The target was the Nudix hydrolase domain-containing protein from Bacteria.

Target sequence: MFEYSAGGVAMREGSVLLIRTHDAKGRTVWGFPKGKLHAGETAQQAAVREVEEETGWRCRIETELPNSEYWFQRKGQRVKKTVRWFRMTPVELAGETDGEVDEVAWVPIGEALGRLTYDTDRDHLKQASGAGAADAG

Starting binder sequence: SFYVLFDDDDDYTREEMIDEAREILDEEYGPGASEQWKLVKFKRQPNYDGDPDLVDVYELKFVPKNQ

Co-folded model of the target and the binder:
């Protein structure tokens, strides 16, 4: 089974747009807005839509970033998940957030590295910032 | 890197999760391929996948072995 999503790393003047959510146990998760593609939607369209829905910000895409791929074992099934990521620039605050997002914040990039919950999201931020971080590889 | 996530609510043991992940590696890259990868992360963490019924997952991360 395959699932396709798209998300955005929106940036302005040394800051990045993050969302905060909570899980069912009330634990905080900081990350980037993303969501599943609708039927007939391109990944670019989904990324712009999801960022606006989750943060209220209308953005334009600057470039595509490396995608995320991972396998998820759920309810006895193997699901391969692919998330296409896009670096974006805000155009305007155009609306309200959806009810699943607890907080939306523009966070300085240096602080954002420590605030993000997952290592993969930290990687997306580094790729989006264009910073020449040494690759320990 | 190669990532496999498991639902915390499933009845897998740590060894079963590792075995399942190596089967997925073999399916993805061919029979025996998993022997060229090493497990470098096995961590329980909050699920960011957006499923409201999934709270925690085990995240397994594999990287290629050095030759």
């Amino acid at each position: 089974m395959f699932e396709y999503s798209a998300g955005g790393v929106a940036m302005r003047e040394g800051s990045v747009l993050l969302i905060r959510t909570h899980d069912a146990k009330g634990r905080t998760v900081w990350g980037f807005p993303k969501g599943k593609l609708h039927a007939g939607e391109t990944a670019q369209q989904a990324a712009v839509r999801e960022v606006e829905e989750e943060t209220g910000w209308r953005c334009r895409i600057e470039t595509e970033l490396p995608n995320s791929e991972y396998w998820f074992q759920r309810k006895g099934q193997r699901v391969k998940k692919t998330v296409r990521w896009f670096r974006m620039t805000p155009v305007e605050l155009a609306g309200e957030t959806d009810g699943e997002v607890d907080e939306v914040a523009w966070v300085p990039i240096g602080e954002a590295l420590g605030r993000l919950t997952y290592d993969t999201d930290r990687d997306h931020l580094k790729q989006a910032s264009g910073a020449g971080a040494a690759d320990a590889g | 890197s190669f990532y496999v996530l498991f639902d915390d609510d499933d009845d897998y043991t740590r060894e079963e999760m590792i075995d399942e992940a190596r089967e997925i590696l073999d399916e993805e890259y061919g029979p025996g391929a998993s022997e060229q990868w090493k497990l470098v992360k096995f961590k329980r963490q909050p699920n960011y996948d957006g499923d409201p019924d999934l709270v925690d997952v085990y995240e397994l991360k594999f990287v290629p072995k050095n030759q």

Every structure and every outcome described here was computed by a prediction model; none has been tested in the laboratory.

The first variant changed two binder loop residues, tyrosine 12 to leucine and asparagine 47 to glutamine. Computed binding went up, and both substitutions were carried forward. Tyr12 had packed against the target's Gln73 and hydrogen-bonded to it; Leu12 scarcely reached it. The backbone of Asn47 had bonded to the target's Tyr118, whereas Gln47 packed on Asp23. Nearby, the binder's Lys41 lost its salt bridge with Asp119. With contacts both lost and gained, the interface did not clearly explain the improvement.

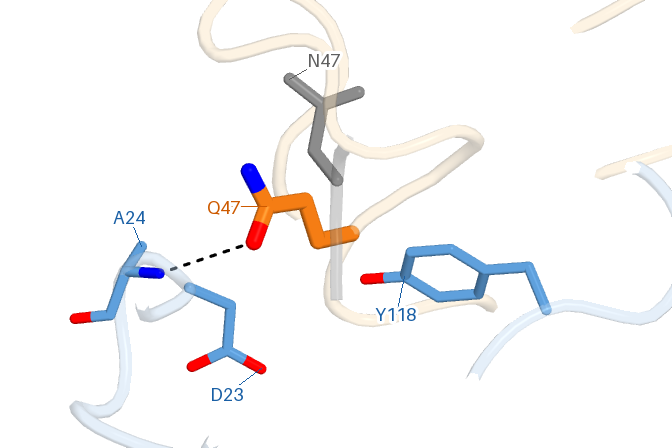
Close-up of asparagine 47 to glutamine, with the old side chain gray, the new one orange, and the target's Asp23, Ala24 and Tyr118 blue. Only one of the repeated predictions is pictured each time, with dashes for its possible hydrogen bonds; the text goes by what most predictions agree on, which may be fewer bonds.

Next came tyrosine 3 to isoleucine in the first strand, glutamate 23 to aspartate in the first helix, and proline 46 to aspartate in a loop. Together they were predicted to be beneficial, and this became the incumbent. Ile3 still packed on the target's Tyr70 and kept its backbone pairing with Trp71. The shorter Asp23 lost the salt bridge that Glu23 had made with Arg78, while Asp46 formed a new one with Arg27, where Pro46 had made little contact. That new charge pairing may have helped, but the three changes were not separated.

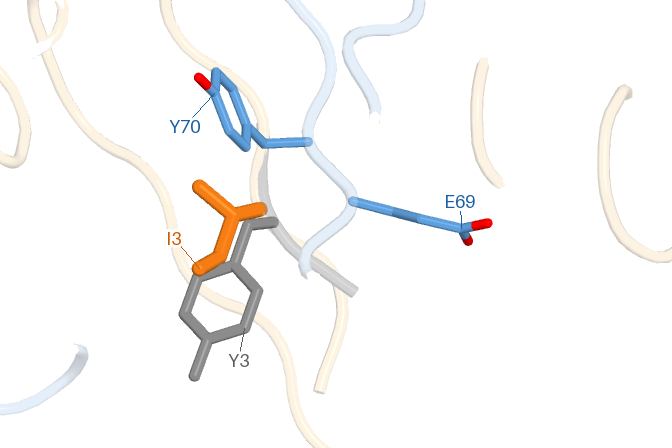
Close-up of tyrosine 3 to isoleucine, with the target's Glu69 and Tyr70.

Phenylalanine 2 to leucine, glutamate 20 to glutamine and aspartate 53 to tryptophan were then combined. This variant scored below the incumbent, which stayed in place. In the first strand, Leu2 still packed on the target's Trp71, though without an aromatic ring. In the helix, Gln20 kept the hydrogen bond to Gln73 but not the salt bridge with Arg78. In the loop, Trp53 packed on Ala24 and gave up Asp53's salt bridges with Lys36 and Lys81. The loss of two acidic side chains facing basic residues probably contributed.

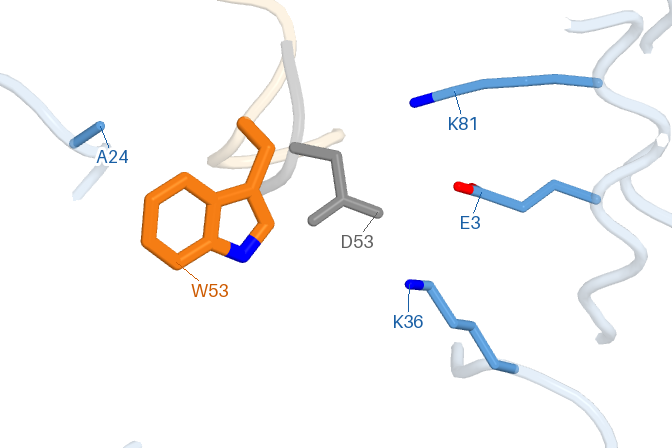
Close-up of aspartate 53 to tryptophan, with the target's Glu3, Ala24, Lys36 and Lys81.

Aspartate 7 to leucine, in the first strand, was paired with isoleucine 24 to tyrosine, in the helix. The predicted effect was neutral, and the incumbent was retained. Asp7 had packed on the target's Phe72 and Arg74, with a salt bridge to the latter; Leu7 held no lasting contact. Tyr24 covered the same Trp71 and Arg78 as Ile24, so a larger aromatic was evidently accommodated there. The binder's Asp53 also picked up a salt bridge with Arg74, which may have offset part of the loss at position 7.

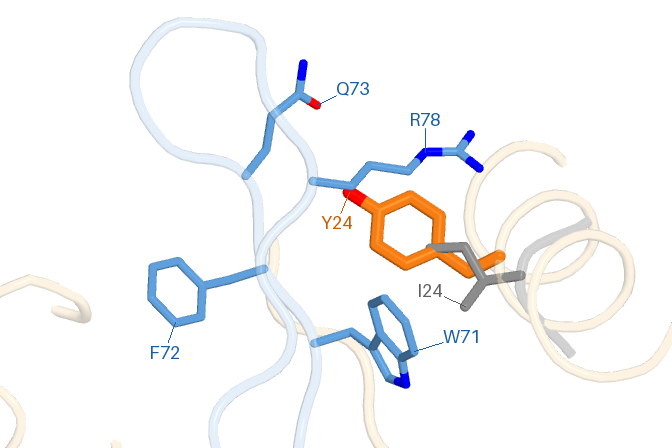
Close-up of isoleucine 24 to tyrosine, with the target's Trp71, Phe72, Gln73 and Arg78.

Another variant joined leucine 5 to arginine, in the first strand, with aspartate 51 to glutamate, in a loop. Predicted affinity decreased sharply, and neither substitution was kept. Arg5 still touched the target's Tyr70 and Phe72 and preserved the backbone bonds to Trp71 and Gln73. Glu51, however, lost Asp51's hydrogen bond to Tyr70 and salt bridge with Lys81, and came near the like-charged Glu3. A likely factor at position 5 was the placing of a full charge between two aromatic residues, which leucine suits better.

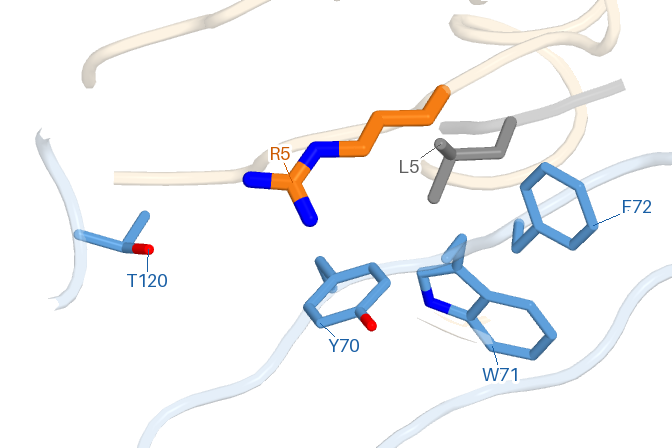
Close-up of leucine 5 to arginine, with the target's Tyr70, Trp71, Phe72 and Thr120.

Phenylalanine 6 to leucine, isoleucine 24 to valine and leucine 54 to phenylalanine were tried together, and computed binding went down; the incumbent stood. In the first strand, Leu6 lost most of Phe6's packing on the target's Gln73. In the helix, Val24 still met Trp71 and Arg78, and in the loop Phe54 still met Tyr70, Phe72 and Lys81. The binder's Val4 also lost its packing on Trp71. The smaller side chain at position 6 may have mattered most, though the combination left this open.

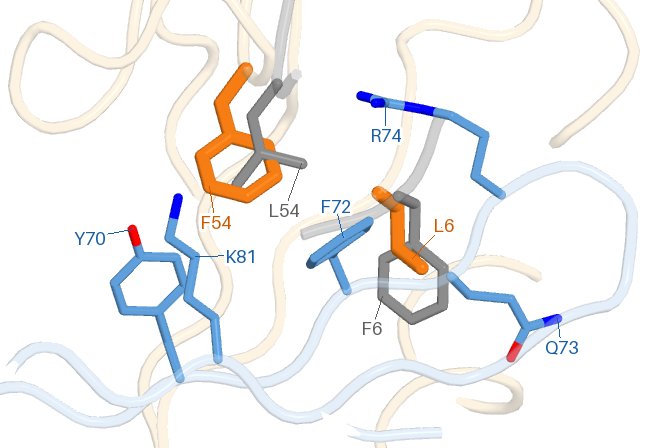
Close-up of leucine 54 to phenylalanine and phenylalanine 6 to leucine, with the target's Tyr70, Phe72, Gln73, Arg74 and Lys81.

Position 5 changed again in a variant with leucine 5 to histidine, glutamate 27 to tryptophan and aspartate 49 to glutamate. It scored level with the incumbent and was not carried forward. His5 retained all of Leu5's contacts and added a hydrogen bond to the backbone of the target's Trp71. In the helix, Trp27 exchanged a salt bridge with Arg78 for packing on Trp71. In the loop, Glu49 kept the hydrogen bond to Thr120. Histidine is aromatic and often uncharged, which may be why it was tolerated where arginine was not.

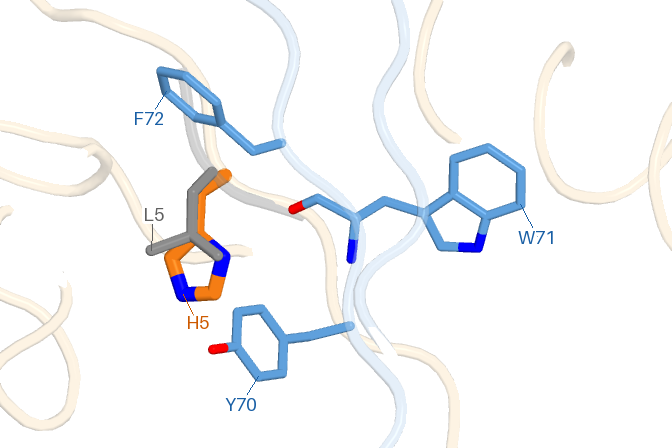
Close-up of leucine 5 to histidine, with the target's Tyr70, Trp71 and Phe72.

Phenylalanine 2 to methionine and glutamate 28 to methionine formed the next pair. The change was expected to hurt, so the incumbent remained. Met2, on the first strand, still packed on the target's Trp71, as Phe2 had. On the helix, Met28 also turned to Trp71, giving up Glu28's salt bridge with Lys80. Losing an aromatic ring at one site and a negative charge at the other plausibly weakened the predicted interface.

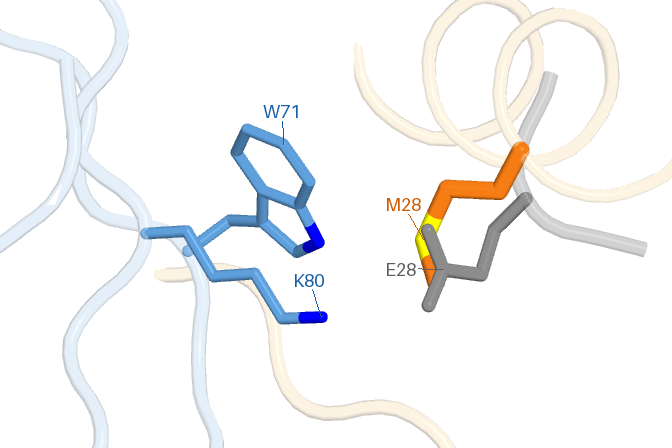
Close-up of glutamate 28 to methionine, with the target's Trp71 and Lys80.

Isoleucine 3 to lysine and aspartate 46 to phenylalanine followed, and this variant scored below the incumbent. Lys3 kept the packing on the target's Tyr70 and the backbone pairing with Trp71. In the loop, Phe46 packed on Asp23 and Arg27 but could not replace Asp46's salt bridge with Arg27. The binder's Asp56 took up a salt bridge with that arginine instead, evidently without full compensation. An acidic side chain probably suited position 46 better than a neutral aromatic one.

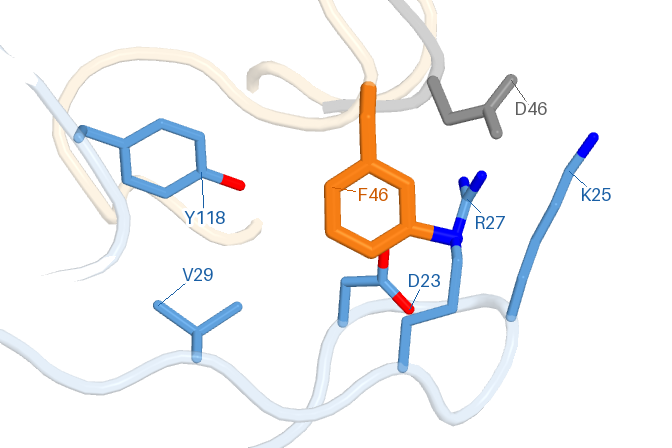
Close-up of aspartate 46 to phenylalanine, with the target's Asp23, Lys25, Arg27, Val29 and Tyr118.

With glutamine 47 to arginine in the loop and valine 57 to leucine in the third strand, there was no meaningful change in predicted affinity, and the incumbent was left as it was. Arg47 gained a salt bridge with the target's Asp23 and a hydrogen bond to the backbone of Thr28, but it also sat close to the like-charged Arg27. Leu57 packed on Phe72, which Val57 had hardly met. The mixed charges around position 47 may have made the gains and costs cancel.

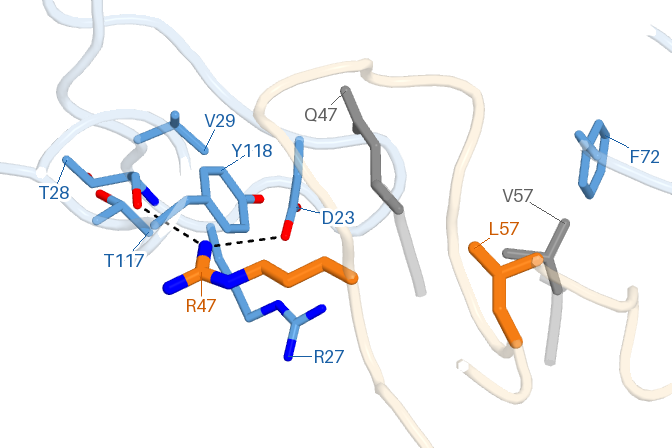
Close-up of glutamine 47 to arginine and valine 57 to leucine, with the target's Asp23, Arg27, Thr28, Val29, Phe72, Thr117 and Tyr118.

Isoleucine 3 to threonine was combined with aspartate 11 to glycine. Predicted affinity increased, and this variant became the new incumbent. Thr3 kept the packing on the target's Tyr70 and the backbone pairing with Trp71, while position 11, in a loop, had no lasting target contact before or after. Elsewhere, the binder's Gln47 gained a hydrogen bond to Asp23, and Asp49 gained one to the backbone of Asp119. The direct contacts at the two changed sites did not explain the gain.

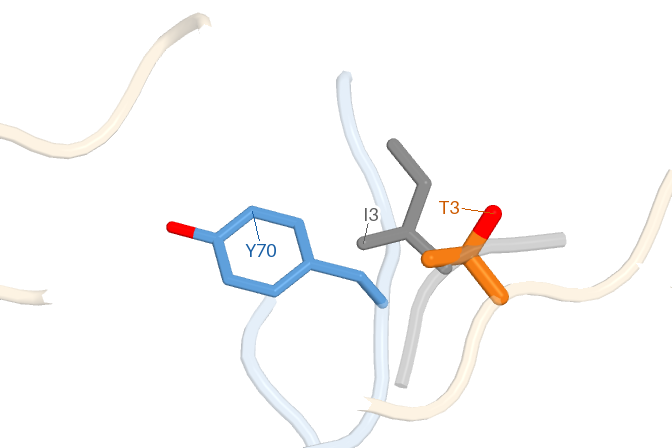
Close-up of isoleucine 3 to threonine, with the target's Tyr70.

Two neighboring loop residues changed next, proline 52 to aspartate and leucine 54 to aspartate. Computed binding went down, and the incumbent was kept. Pro52 had packed on the target's Asp23 and Tyr118 and paired through its backbone with Ala24; Asp52 only grazed Lys81. Leu54 had packed on Tyr70 and Phe72, whereas Asp54 lay against Ala24. The whole binder also shifted, which blurred the contribution of each site, but a charged residue was probably a poor substitute for leucine beside two aromatics.

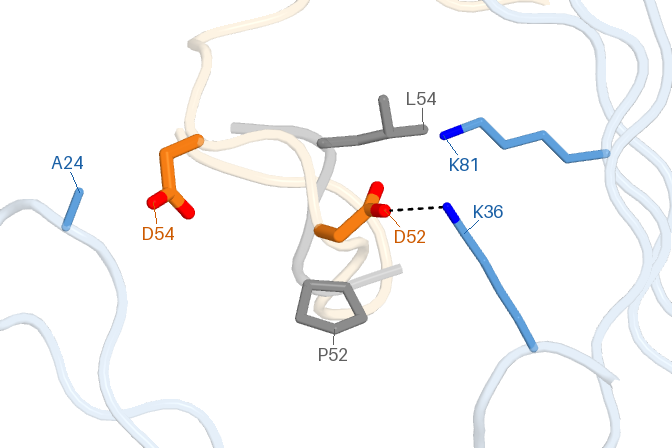
Close-up of proline 52 to aspartate and leucine 54 to aspartate, with the old binder laid onto the new pose and the target's Ala24, Lys36 and Lys81.

Glutamate 27 to asparagine, glutamate 28 to isoleucine and aspartate 49 to phenylalanine were then introduced, and were together predicted to be deleterious. On the helix, Asn27 and Ile28 gave up salt bridges with the target's Arg78 and Lys80 respectively, although Ile28 packed on Trp71. In the loop, Phe49 still packed on Tyr118 but lost Asp49's hydrogen bonds to Thr120 and to the backbone of Asp119. The loss of charge and polarity across these sites likely hurt, and the incumbent was unchanged.

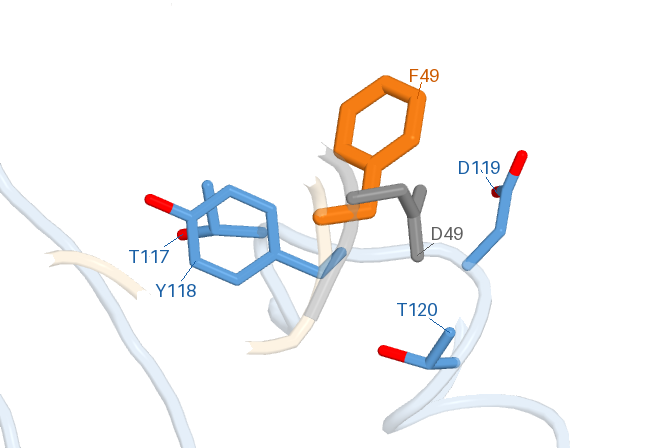
Close-up of aspartate 49 to phenylalanine, with the target's Thr117, Tyr118, Asp119 and Thr120.

Leucine 5 to asparagine and isoleucine 24 to glutamate came as a pair, and the variant scored far below the incumbent. Leu5 had packed on the target's Tyr70, and Ile24 on Trp71 and Arg78. The model no longer placed the binder reliably, so the new contacts could not be read. Both substitutions put polar side chains where hydrophobic ones had met aromatic residues, a likely reason for the collapse, but their shares could not be told apart.

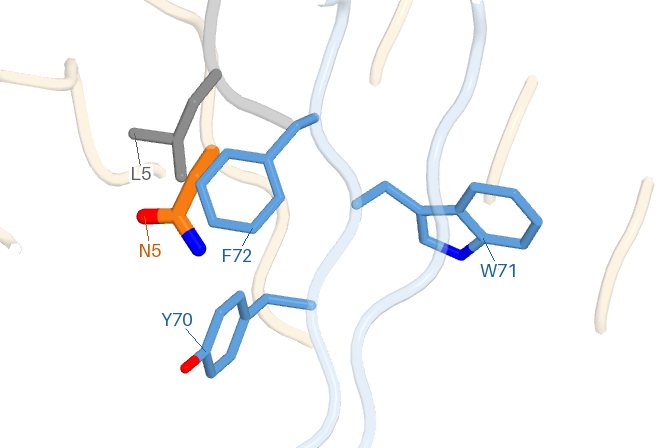
Close-up of leucine 5 to asparagine, with the target's Tyr70, Trp71 and Phe72.

Aspartate 7 to glycine, proline 52 to asparagine and aspartate 56 to isoleucine also produced a large predicted loss, and none was retained. Gly7 gained a backbone bond to the target's Gln73 but lost the packing on Phe72 and the salt bridge with Arg74. Asn52 held none of Pro52's contacts. In the third strand, Ile56 lost the salt bridge with Lys25. Removing two negative charges that faced basic residues may have contributed to the drop.

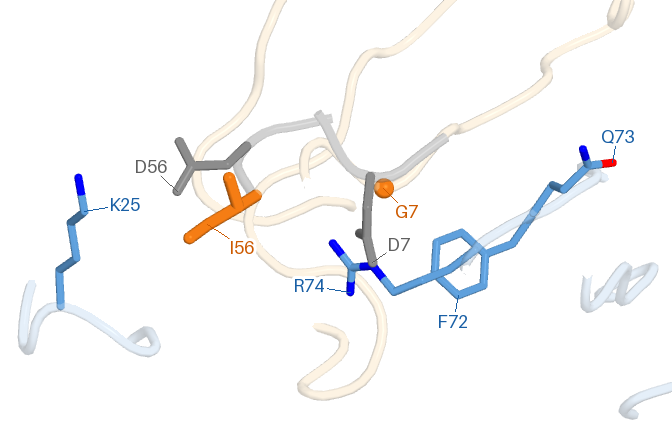
Close-up of aspartate 7 to glycine and aspartate 56 to isoleucine, with the target's Lys25, Phe72, Gln73 and Arg74.

Aspartate 7 to glutamine, with aspartate 23 to glutamate in the helix, was expected to hurt, and the incumbent held. Gln7 still packed on the target's Phe72 and Arg74 but, being uncharged, made no salt bridge with Arg74. Glu23 did not settle on the target, and the binder's Gln47 lost its hydrogen bond to Asp23. The missing charge at position 7 was a plausible factor, not a full explanation, since leucine there had been part of a neutral variant.

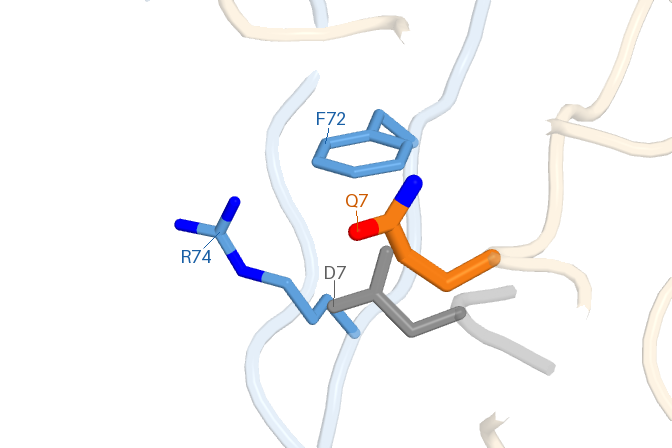
Close-up of aspartate 7 to glutamine, with the target's Phe72 and Arg74.

Phenylalanine 6 to leucine returned alongside tyrosine 48 to lysine and aspartate 56 to glycine, and computed binding went down. Leu6 again lost the packing on the target's Gln73. In the loop, Lys48 gave up Tyr48's packing on Tyr70 and only brushed Thr120, while Gly56 lost the salt bridge with Lys25. Less aromatic surface and one fewer acidic partner probably weakened the interface, and the incumbent stayed.

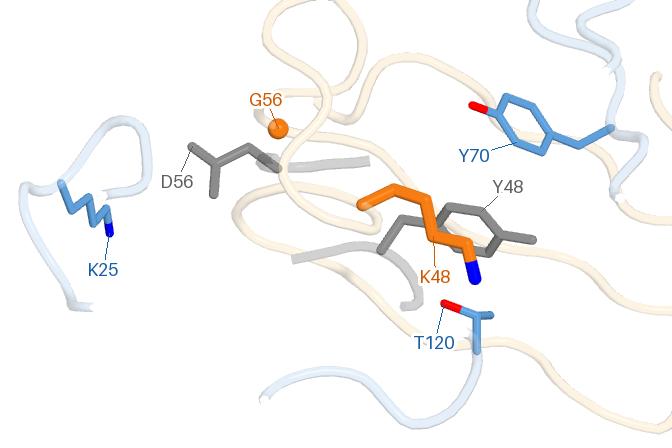
Close-up of tyrosine 48 to lysine and aspartate 56 to glycine, with the target's Lys25, Tyr70 and Thr120.

The best design overall was therefore the variant that introduced Thr3 and Gly11, which also carried Leu12, Asp23, Asp46 and Gln47. It was predicted to bind far better than the starting design.

Final binder sequence: SFTVLFDDDDGLTREEMIDEARDILDEEYGPGASEQWKLVKFKRQDQYDGDPDLVDVYELKFVPKNQ

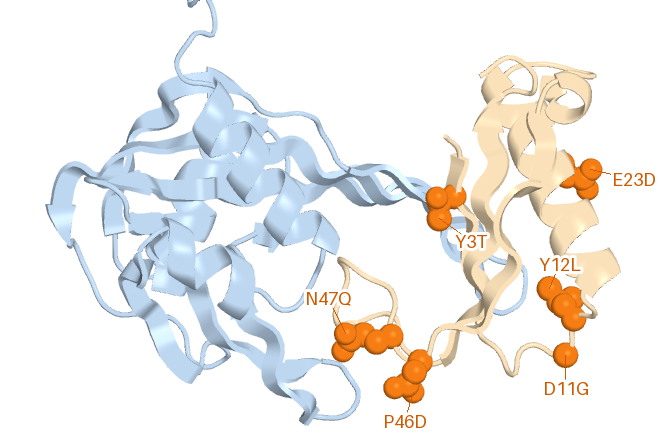
The whole final complex, with the target pale blue, the binder pale orange, and the side chains that differ from the start shown as orange spheres.

For this target, the predictions favored a first strand that paired with Trp71 and Gln73 and laid hydrophobic side chains over the target's aromatic patch. Phenylalanine suited positions 2 and 6: every variant with a smaller side chain there scored lower, though always with other changes. Position 5 favored leucine, with histidine tolerated, and arginine and asparagine both appeared in large losses. Position 3 was more adaptable, and threonine belonged to the best design. At position 24, isoleucine or tyrosine was acceptable, while glutamate was part of a collapse.

Around that patch, the target's basic residues favored acidic partners: Glu20 and Glu27 for Arg78, Glu28 for Lys80, Asp46 for Lys25 and Arg27, Asp51 for Lys81, and Asp56 for Lys25. No single salt bridge was proven essential, and tryptophan 27 and leucine 7 each occurred in neutral variants. In the loops, Pro52, Leu54 and Tyr48 were best left in place, and Gln47 worked well beside Asp23. The main things to avoid were charged or strongly polar side chains against the aromatic patch, and the loss of several acidic residues at once. Because most substitutions were tested in combination, these preferences remain predictions about groups of changes more than verdicts on single residues.